The surface covered by this nanobody lies mainly on the β-strands of a toxin from Mycolicibacter, where aromatic and aliphatic side chains sit among aspartates and an arginine, with a helix contributing a tyrosine. The structures and all effects on binding described here are computed rather than measured.

The target sequence, which may be one domain of the toxin: MVLGPRIAPPAHRHGIEREDILHAYRNALHFRVSDDDMDIAVGPARNGALLEVGFIRAVDGDVVILHAMPVRRKFL

The starting nanobody: QVQLVESGGGLVQPGRSLRLSCAASGYTVGRTESAWYRQAPGKQRELVASINARGRTKYADSVKGRFTISRDNGKNTVYLQMNSLKPEDTAVYYCNVIHYYYWGQGTQVTVSS

This is the structural model for those sequences.
């Protein structure tokens, strides 16, 4: 069972809605690591378009999604 | 279903070593960051060590040089080698992976004379 992460305001900067962010995260096809050592889930939005979803741990260990946008080539 | 099982804790004297294991099933370790946390009574859970998908490690200042996190992808297991144990290392130790955010029972480590 996958627990639901928190979605922080920066994750909406590129206009991706909550449900699409969570769909891509939950249905990730693969994972990458950003240059800043953030974990990246690459998965589909509800319409199938691929998103990159970046997530980190907060100090207490909770997972926070800070980044979501249409996937860039470097994460394919 | 994803399961993570911590083991290897116990009661040891100061200066001794323990190796903790975190065996995963239903999920491949190494796809995302794995970490060990610990929680002592009355304190907040704190990061002890992490290893990301590229193999980069991070450590709490209080354990640097004494603890080593590692991963064996063939056994689907994450380890924490704890050397030179001190009473202040006494805590319940938990492993998890960032994508499958899961907190189980943990494994108790007690360092006492």
């Amino acid at each position: 069972m996958v627990l639901g992460p928190r979605i922080a305001p920066p994750a909406h900067r590129h206009g991706i809605e909550r449900e699409d962010i969570l769909h891509a995260y939950r249905n990730a096809l693969h994972f990458r690591v950003s240059d800043d050592d953030m974990d990246i889930a690459v998965g589909p939005a509800r319409n199938g378009a691929l998103l990159e979803v970046g997530f980190i741990r907060a100090v207490d260990g909770d997972v926070v999604i800070l980044h979501a946008m249409p996937v860039r080539r470097k994460f394919l | 279903q994803v399961q993570l099982v911590e083991s290897g804790g116990g009661l040891v004297q100061p200066g001794r070593s323990l190796r903790l294991s975190c065996a995963a099933s239903g999920y491949t370790v190494g796809r995302t960051e794995s970490a060990w946390y610990r929680q002592a009574p009355g304190k907040q859970r704190e990061l002890v060590a992490s290893i990301n998908a590229r193999g980069r490690t991070k450590y709490a200042d209080s354990v640097k040089g004494r603890f080593t996190i590692s991963r064996d992808n063939g056994k689907n297991t994450v380890y924490l080698q704890m050397n030179s144990l001190k009473p202040e290392d006494t805590a319940v130790y938990y492993c998890n992976v960032i994508h499958y955010y899961y907190w189980g029972q943990g494994t108790q480590v007690t360092v006492s004379s």

Numbering is sequential along each chain and follows no antibody scheme. At the start, the binder's CDR1 meets target F31, D39 and R57, its CDR2 meets target V33 and D37, and its CDR3 covers a patch that includes target Y25, F55 and V63.

The first round models R to G at position 56 with Y to F at position 101, and the pair appears to impair binding greatly. In CDR2, R56 forms a salt bridge with target D37, while Y101 in CDR3 lies against target L3, D62 and V63 and hydrogen-bonds to D62. The substitutions remove both the charge and the hydroxyl, but the variant cannot be placed reliably and their effects cannot be separated.

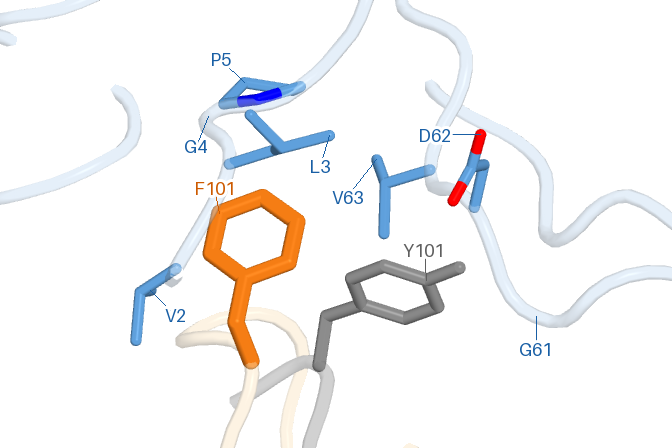
Y to F at position 101 near target L3, D62 and V63, with the old side chain in gray, the new one in orange and target residues in blue. Each close-up shows one of several predicted models, with close polar atoms joined by dashes; the text goes by what most predictions agree on, which may be fewer bonds.

If E to R at position 33 and I to N at position 98 are introduced, binding is predicted to weaken sharply. E33 in CDR1 pairs with target R57, and I98 in CDR3 nestles against target F55, I56, R57 and V63. No dependable arrangement emerges for the variant. A positive charge facing arginine could be responsible, as could a polar amide in a largely hydrophobic site.

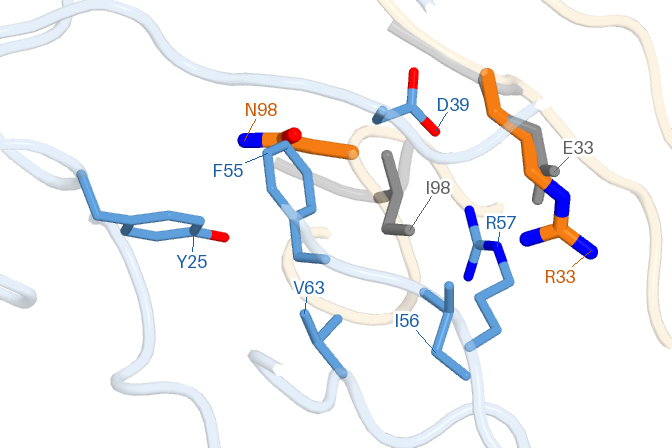
E to R at position 33 and I to N at position 98, laid onto the earlier pose, with target D39, F55, R57 and V63.

The binder bearing R to N at position 56 is expected to engage the target far less tightly than the starting design, still the best so far. Asparagine hydrogen-bonds to target D37, but gives up the salt bridge and packing that arginine provides. A short, neutral partner therefore seems insufficient for this carboxylate.

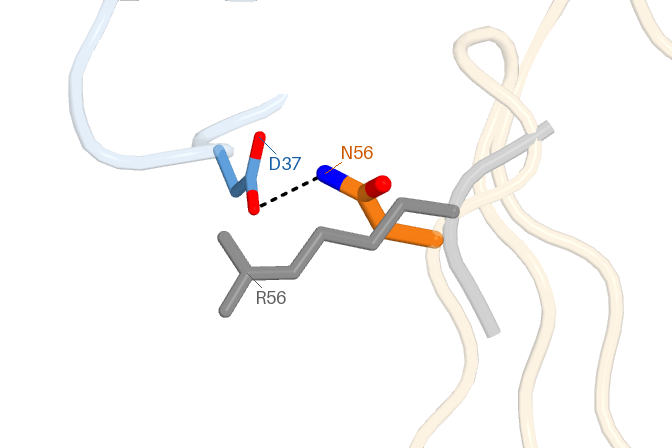
R to N at position 56, with target D37.

The variant with T to Q at position 32 and A to G at position 53 is dropped, with much worse predicted binding. T32 in CDR1 rests on target F31, whereas A53 in CDR2 only grazes target V33. The longer glutamine may fit poorly, or glycine may loosen its loop, but the variant's placement is too uncertain to tell.

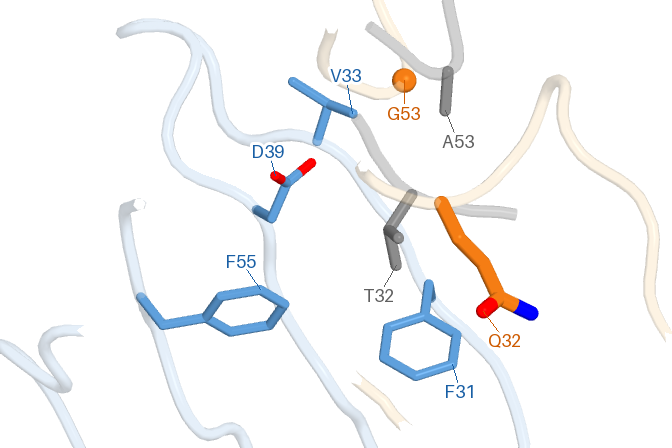
T to Q at position 32 and A to G at position 53, with target F31 and V33.

The next round models Y to H at position 100, which appears to leave binding about the same. Neither ring makes a lasting contact with the target from this CDR3 position, which may explain the tolerance. Elsewhere, binder R54 gains a salt bridge to target D35, and binder W103 loses contact with target G61. The substitution is not carried forward.

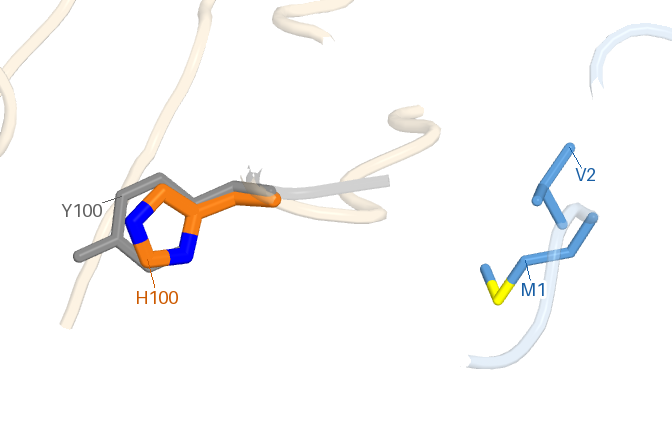
Y to H at position 100, with target M1 and V2.

With E to R at position 33 and R to L at position 54, computed binding falls steeply. In the starting design, binder E33 pairs with target R57, while R54 in CDR2 bridges to target D37, leans on target V33 and hydrogen-bonds to the backbone of V33 and S34. Neither salt bridge can survive these substitutions, although this round, which yields no trustworthy complex, cannot show whether either loss is the cause.

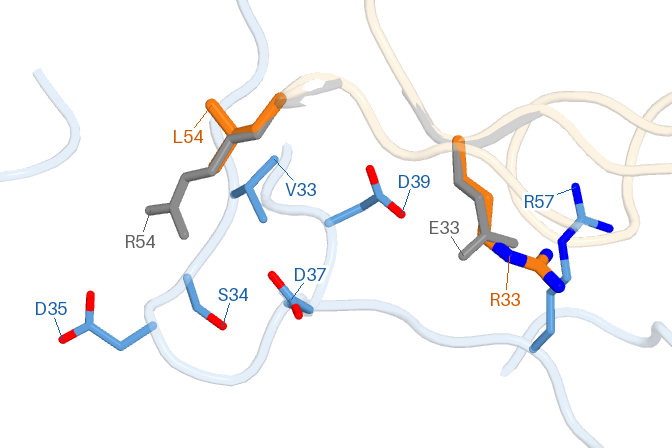
E to R at position 33 and R to L at position 54, laid onto the earlier pose, with target V33, D37, D39 and R57.

A binder carrying A to Y at position 53 and Y to P at position 102 is predicted to hold the target far less tightly than the best design so far. Binder A53 only brushes target V33, and Y102 in CDR3 has no stable target contact. The new contacts are unresolved, but tyrosine might crowd CDR2, and proline might distort the backbone at the end of CDR3.

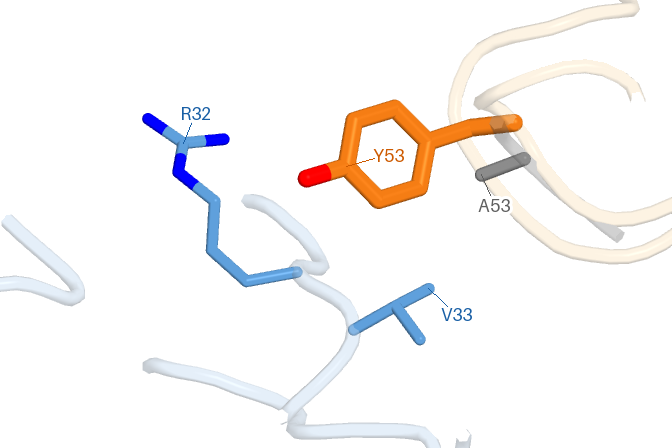
A to Y at position 53, with target R32 and V33.

The variant with Y to M at position 102 alone is discarded, since its modelled binding is much worse. The contacts do not explain this: the tyrosine has no steady partner on the target, and the variant has no reliable placement. The ring may instead support the nanobody's own conformation.

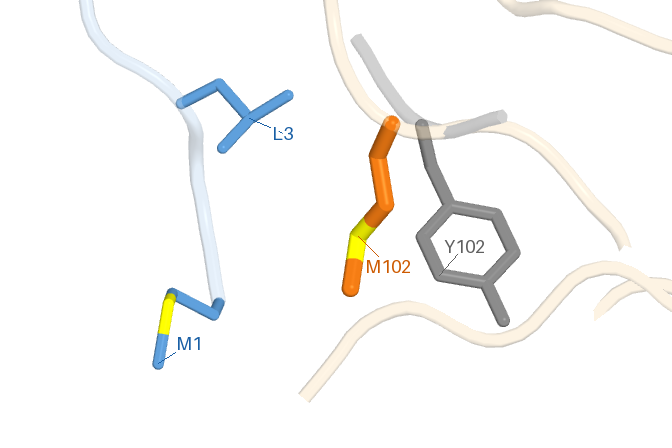
Y to M at position 102, laid onto the earlier pose, with target M1 and L3.

Modelled next is N to H at position 96, which appears to impair binding severely. N96, at the base of CDR3, hydrogen-bonds to target R57. Histidine can also accept a hydrogen bond, yet the variant finds no convincing fit, suggesting that the size and geometry of the amide matter.

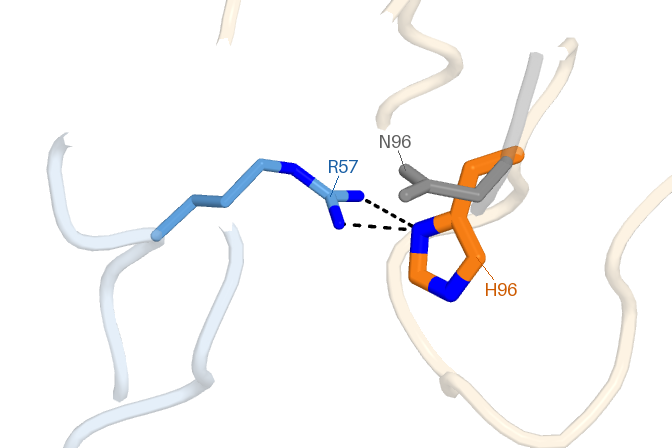
N to H at position 96, with target R57.

If H to Y at position 99 is introduced, binding is expected to become much weaker. H99 in CDR3 sits among target Y25, F31 and F55 and hydrogen-bonds to the backbone of Y25. Although the variant's contacts remain uncertain, tyrosine is plausibly too long for this aromatic site, and it lacks the ring nitrogens that let histidine combine packing with a nearby hydrogen bond.

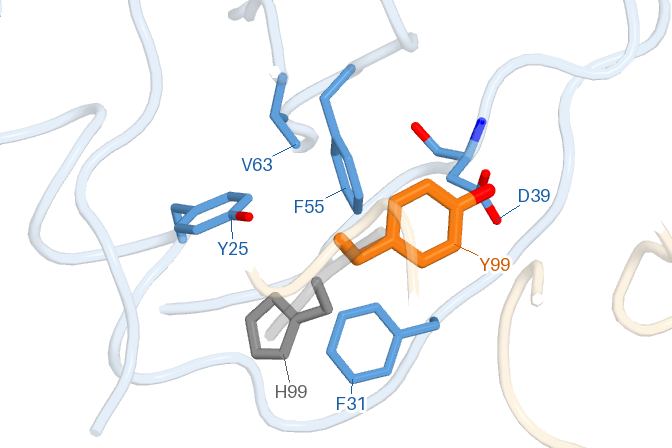
H to Y at position 99, laid onto the earlier pose, with target Y25, F31 and F55.

The binder bearing N to D at position 52 and Y to T at position 100 is computed to engage far less tightly than the best design so far. N52 in CDR2 hydrogen-bonds to target D37, whereas binder Y100 has no persistent partner. Aspartate would replace a donor with a negative charge beside a carboxylate. Repulsion is a reasonable inference, but the complex is poorly defined and threonine may contribute.

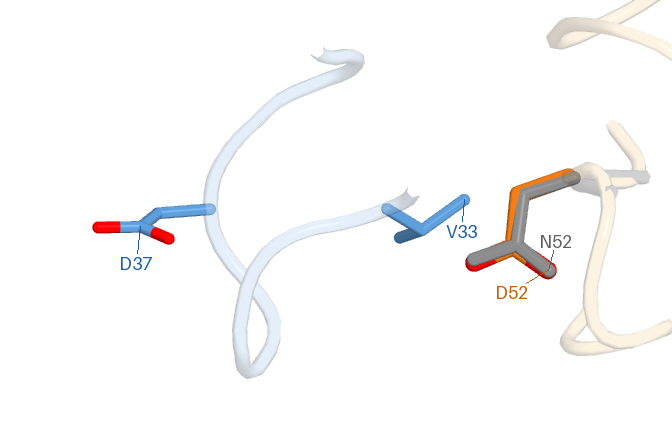
N to D at position 52, with target V33 and D37.

The variant with Y to N at position 101 is kept, with better predicted binding, and becomes the best design so far. Asparagine retains contact with target V63 while giving up the tyrosine's contacts with target L3 and D62. Meanwhile, binder N96 gains a backbone hydrogen bond to target R57. The smaller side chain may let CDR3 settle more favorably against that strand.

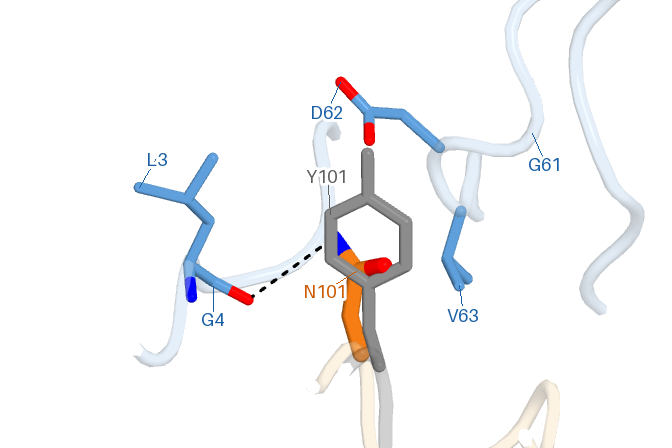
Y to N at position 101, with target L3, D62 and V63.

On this new background, R to D at position 54 and I to L at position 98 are modelled together and appear to impair binding greatly. Aspartate puts a negative charge where arginine pairs with target D37. Leucine stays hydrophobic but branches differently from the isoleucine that fits against target F55 and V63. Either could be harmful, and no credible arrangement is available to distinguish them.

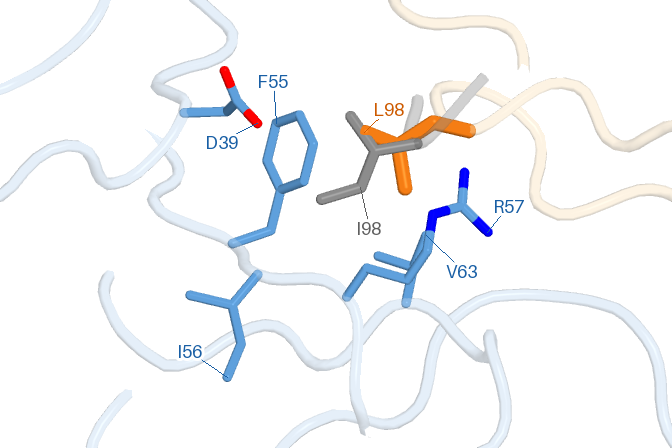
I to L at position 98, with target F55, I56, R57 and V63.

If A to V at position 53 is introduced, predicted binding weakens markedly. Valine makes fuller contact with target V33 than alanine does, but binder E33 loses its backbone hydrogen bond to target D39, and binder I98 loses contact with target V63. The added bulk seems to gain local packing at the expense of the wider fit.

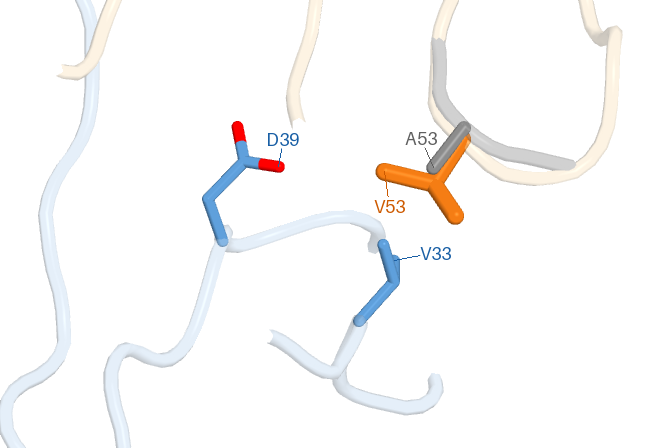
A to V at position 53, with target V33 and D39.

The binder with T to E at position 32 and Y to M at position 102 is expected to bind far less tightly than the best design so far. Glutamate brings a charge to where threonine rests on target F31, and the variant cannot be positioned with confidence. Because the methionine was already damaging alone in the starting design, the result says little about glutamate itself.

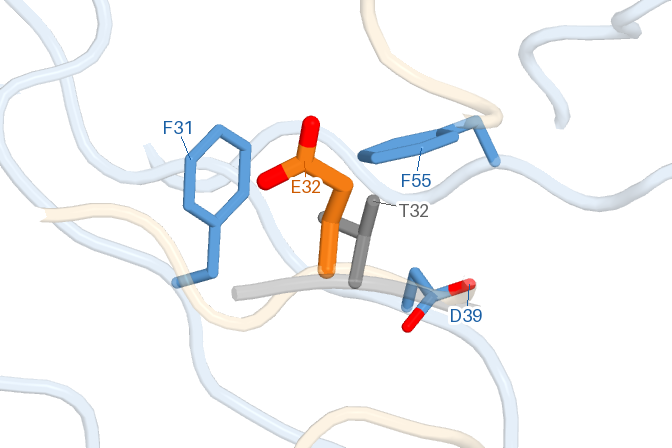
T to E at position 32, with target F31, D39 and F55.

The variant with R to L at position 54 and Y to G at position 100 is retained, as its computed binding is better, and both substitutions join N101 in the best design so far. Leucine keeps the contact with target V33 without arginine's polar interactions, and glycine makes a backbone hydrogen bond to target Y25. Binder N101 gains a hydrogen bond to target R57, which loses its salt bridge with binder E33 and its backbone hydrogen bond with binder N96. Framework Y37 also parts from target G61. Leucine plausibly suits the nonpolar valine, and glycine may help CDR3 turn toward the helix, but neither can be credited alone. The earlier poor result with L54 now points toward the accompanying R33, although the background differs.

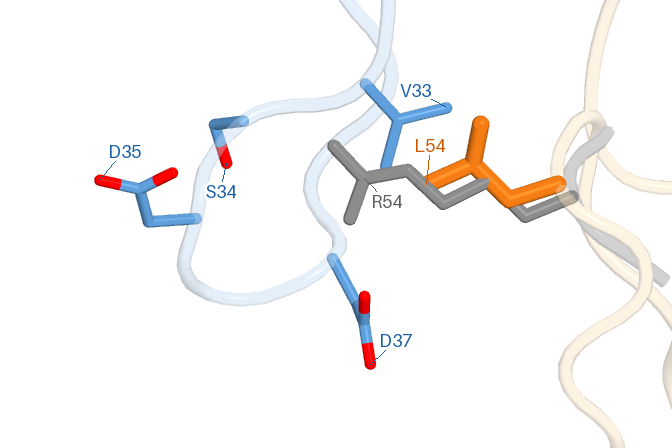
R to L at position 54, with target V33, S34, D35 and D37.

The next round models T to S at position 32 with N to Y at position 101, and binding appears to suffer greatly. Serine lacks the methyl group of the threonine lying on target F31, while tyrosine replaces an amide that hydrogen-bonds to target R57 and touches target V63. The variant has no well-defined placement. Its outcome agrees with the earlier preference for asparagine, though serine may share responsibility.

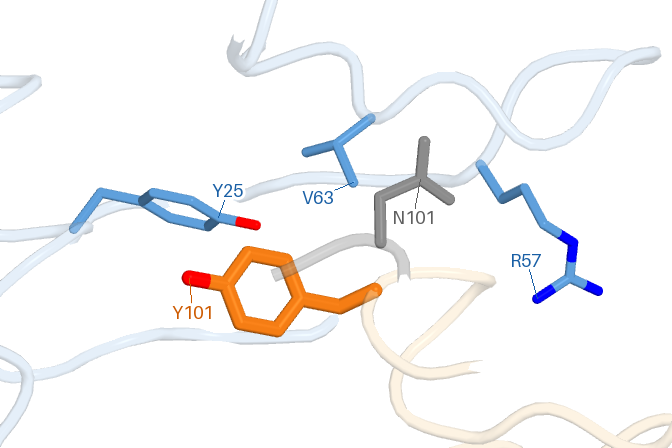
N to Y at position 101, with target Y25, R57 and V63.

The best design overall carries R to L at position 54, Y to G at position 100 and Y to N at position 101. It is predicted to bind far better than the starting nanobody, and its interface is modelled with confidence.

Its sequence: QVQLVESGGGLVQPGRSLRLSCAASGYTVGRTESAWYRQAPGKQRELVASINALGRTKYADSVKGRFTISRDNGKNTVYLQMNSLKPEDTAVYYCNVIHGNYWGQGTQVTVSS

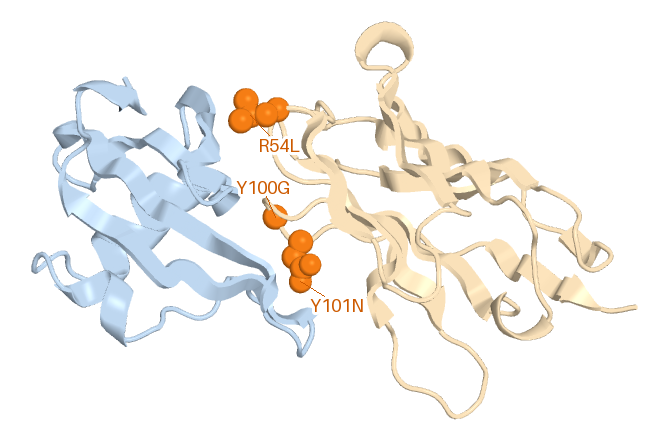
The whole final complex, with the target in pale blue, the binder in pale orange and the side chains that differ from the start as orange spheres.

For this target, the predictions favor an interface built around CDR3, with hydrophobic I98 against target F55 and V63, and compact, hydrogen-bonding H99 among target Y25, F31 and F55. They favor small amides at binder positions 96 and 101, which join framework Y37 in hydrogen-bonding to target R57, and a long, positive side chain at position 56 for target D37. In CDR1, R31 and T32 cover target F31, while E33 keeps a backbone hydrogen bond to target D39 despite their like charges. Leucine at binder position 54 and glycine at 100 are favored as a pair.

The predictions disfavor larger side chains at binder positions 53, 96 and 99, loss of the arginine at 56, and methionine in place of Y102, even though that tyrosine makes no steady target contact. Acidic residues at binder positions 52 and 54, arginine at 33 and replacements for I98 also look unfavorable, although the evidence for these comes only from combined substitutions.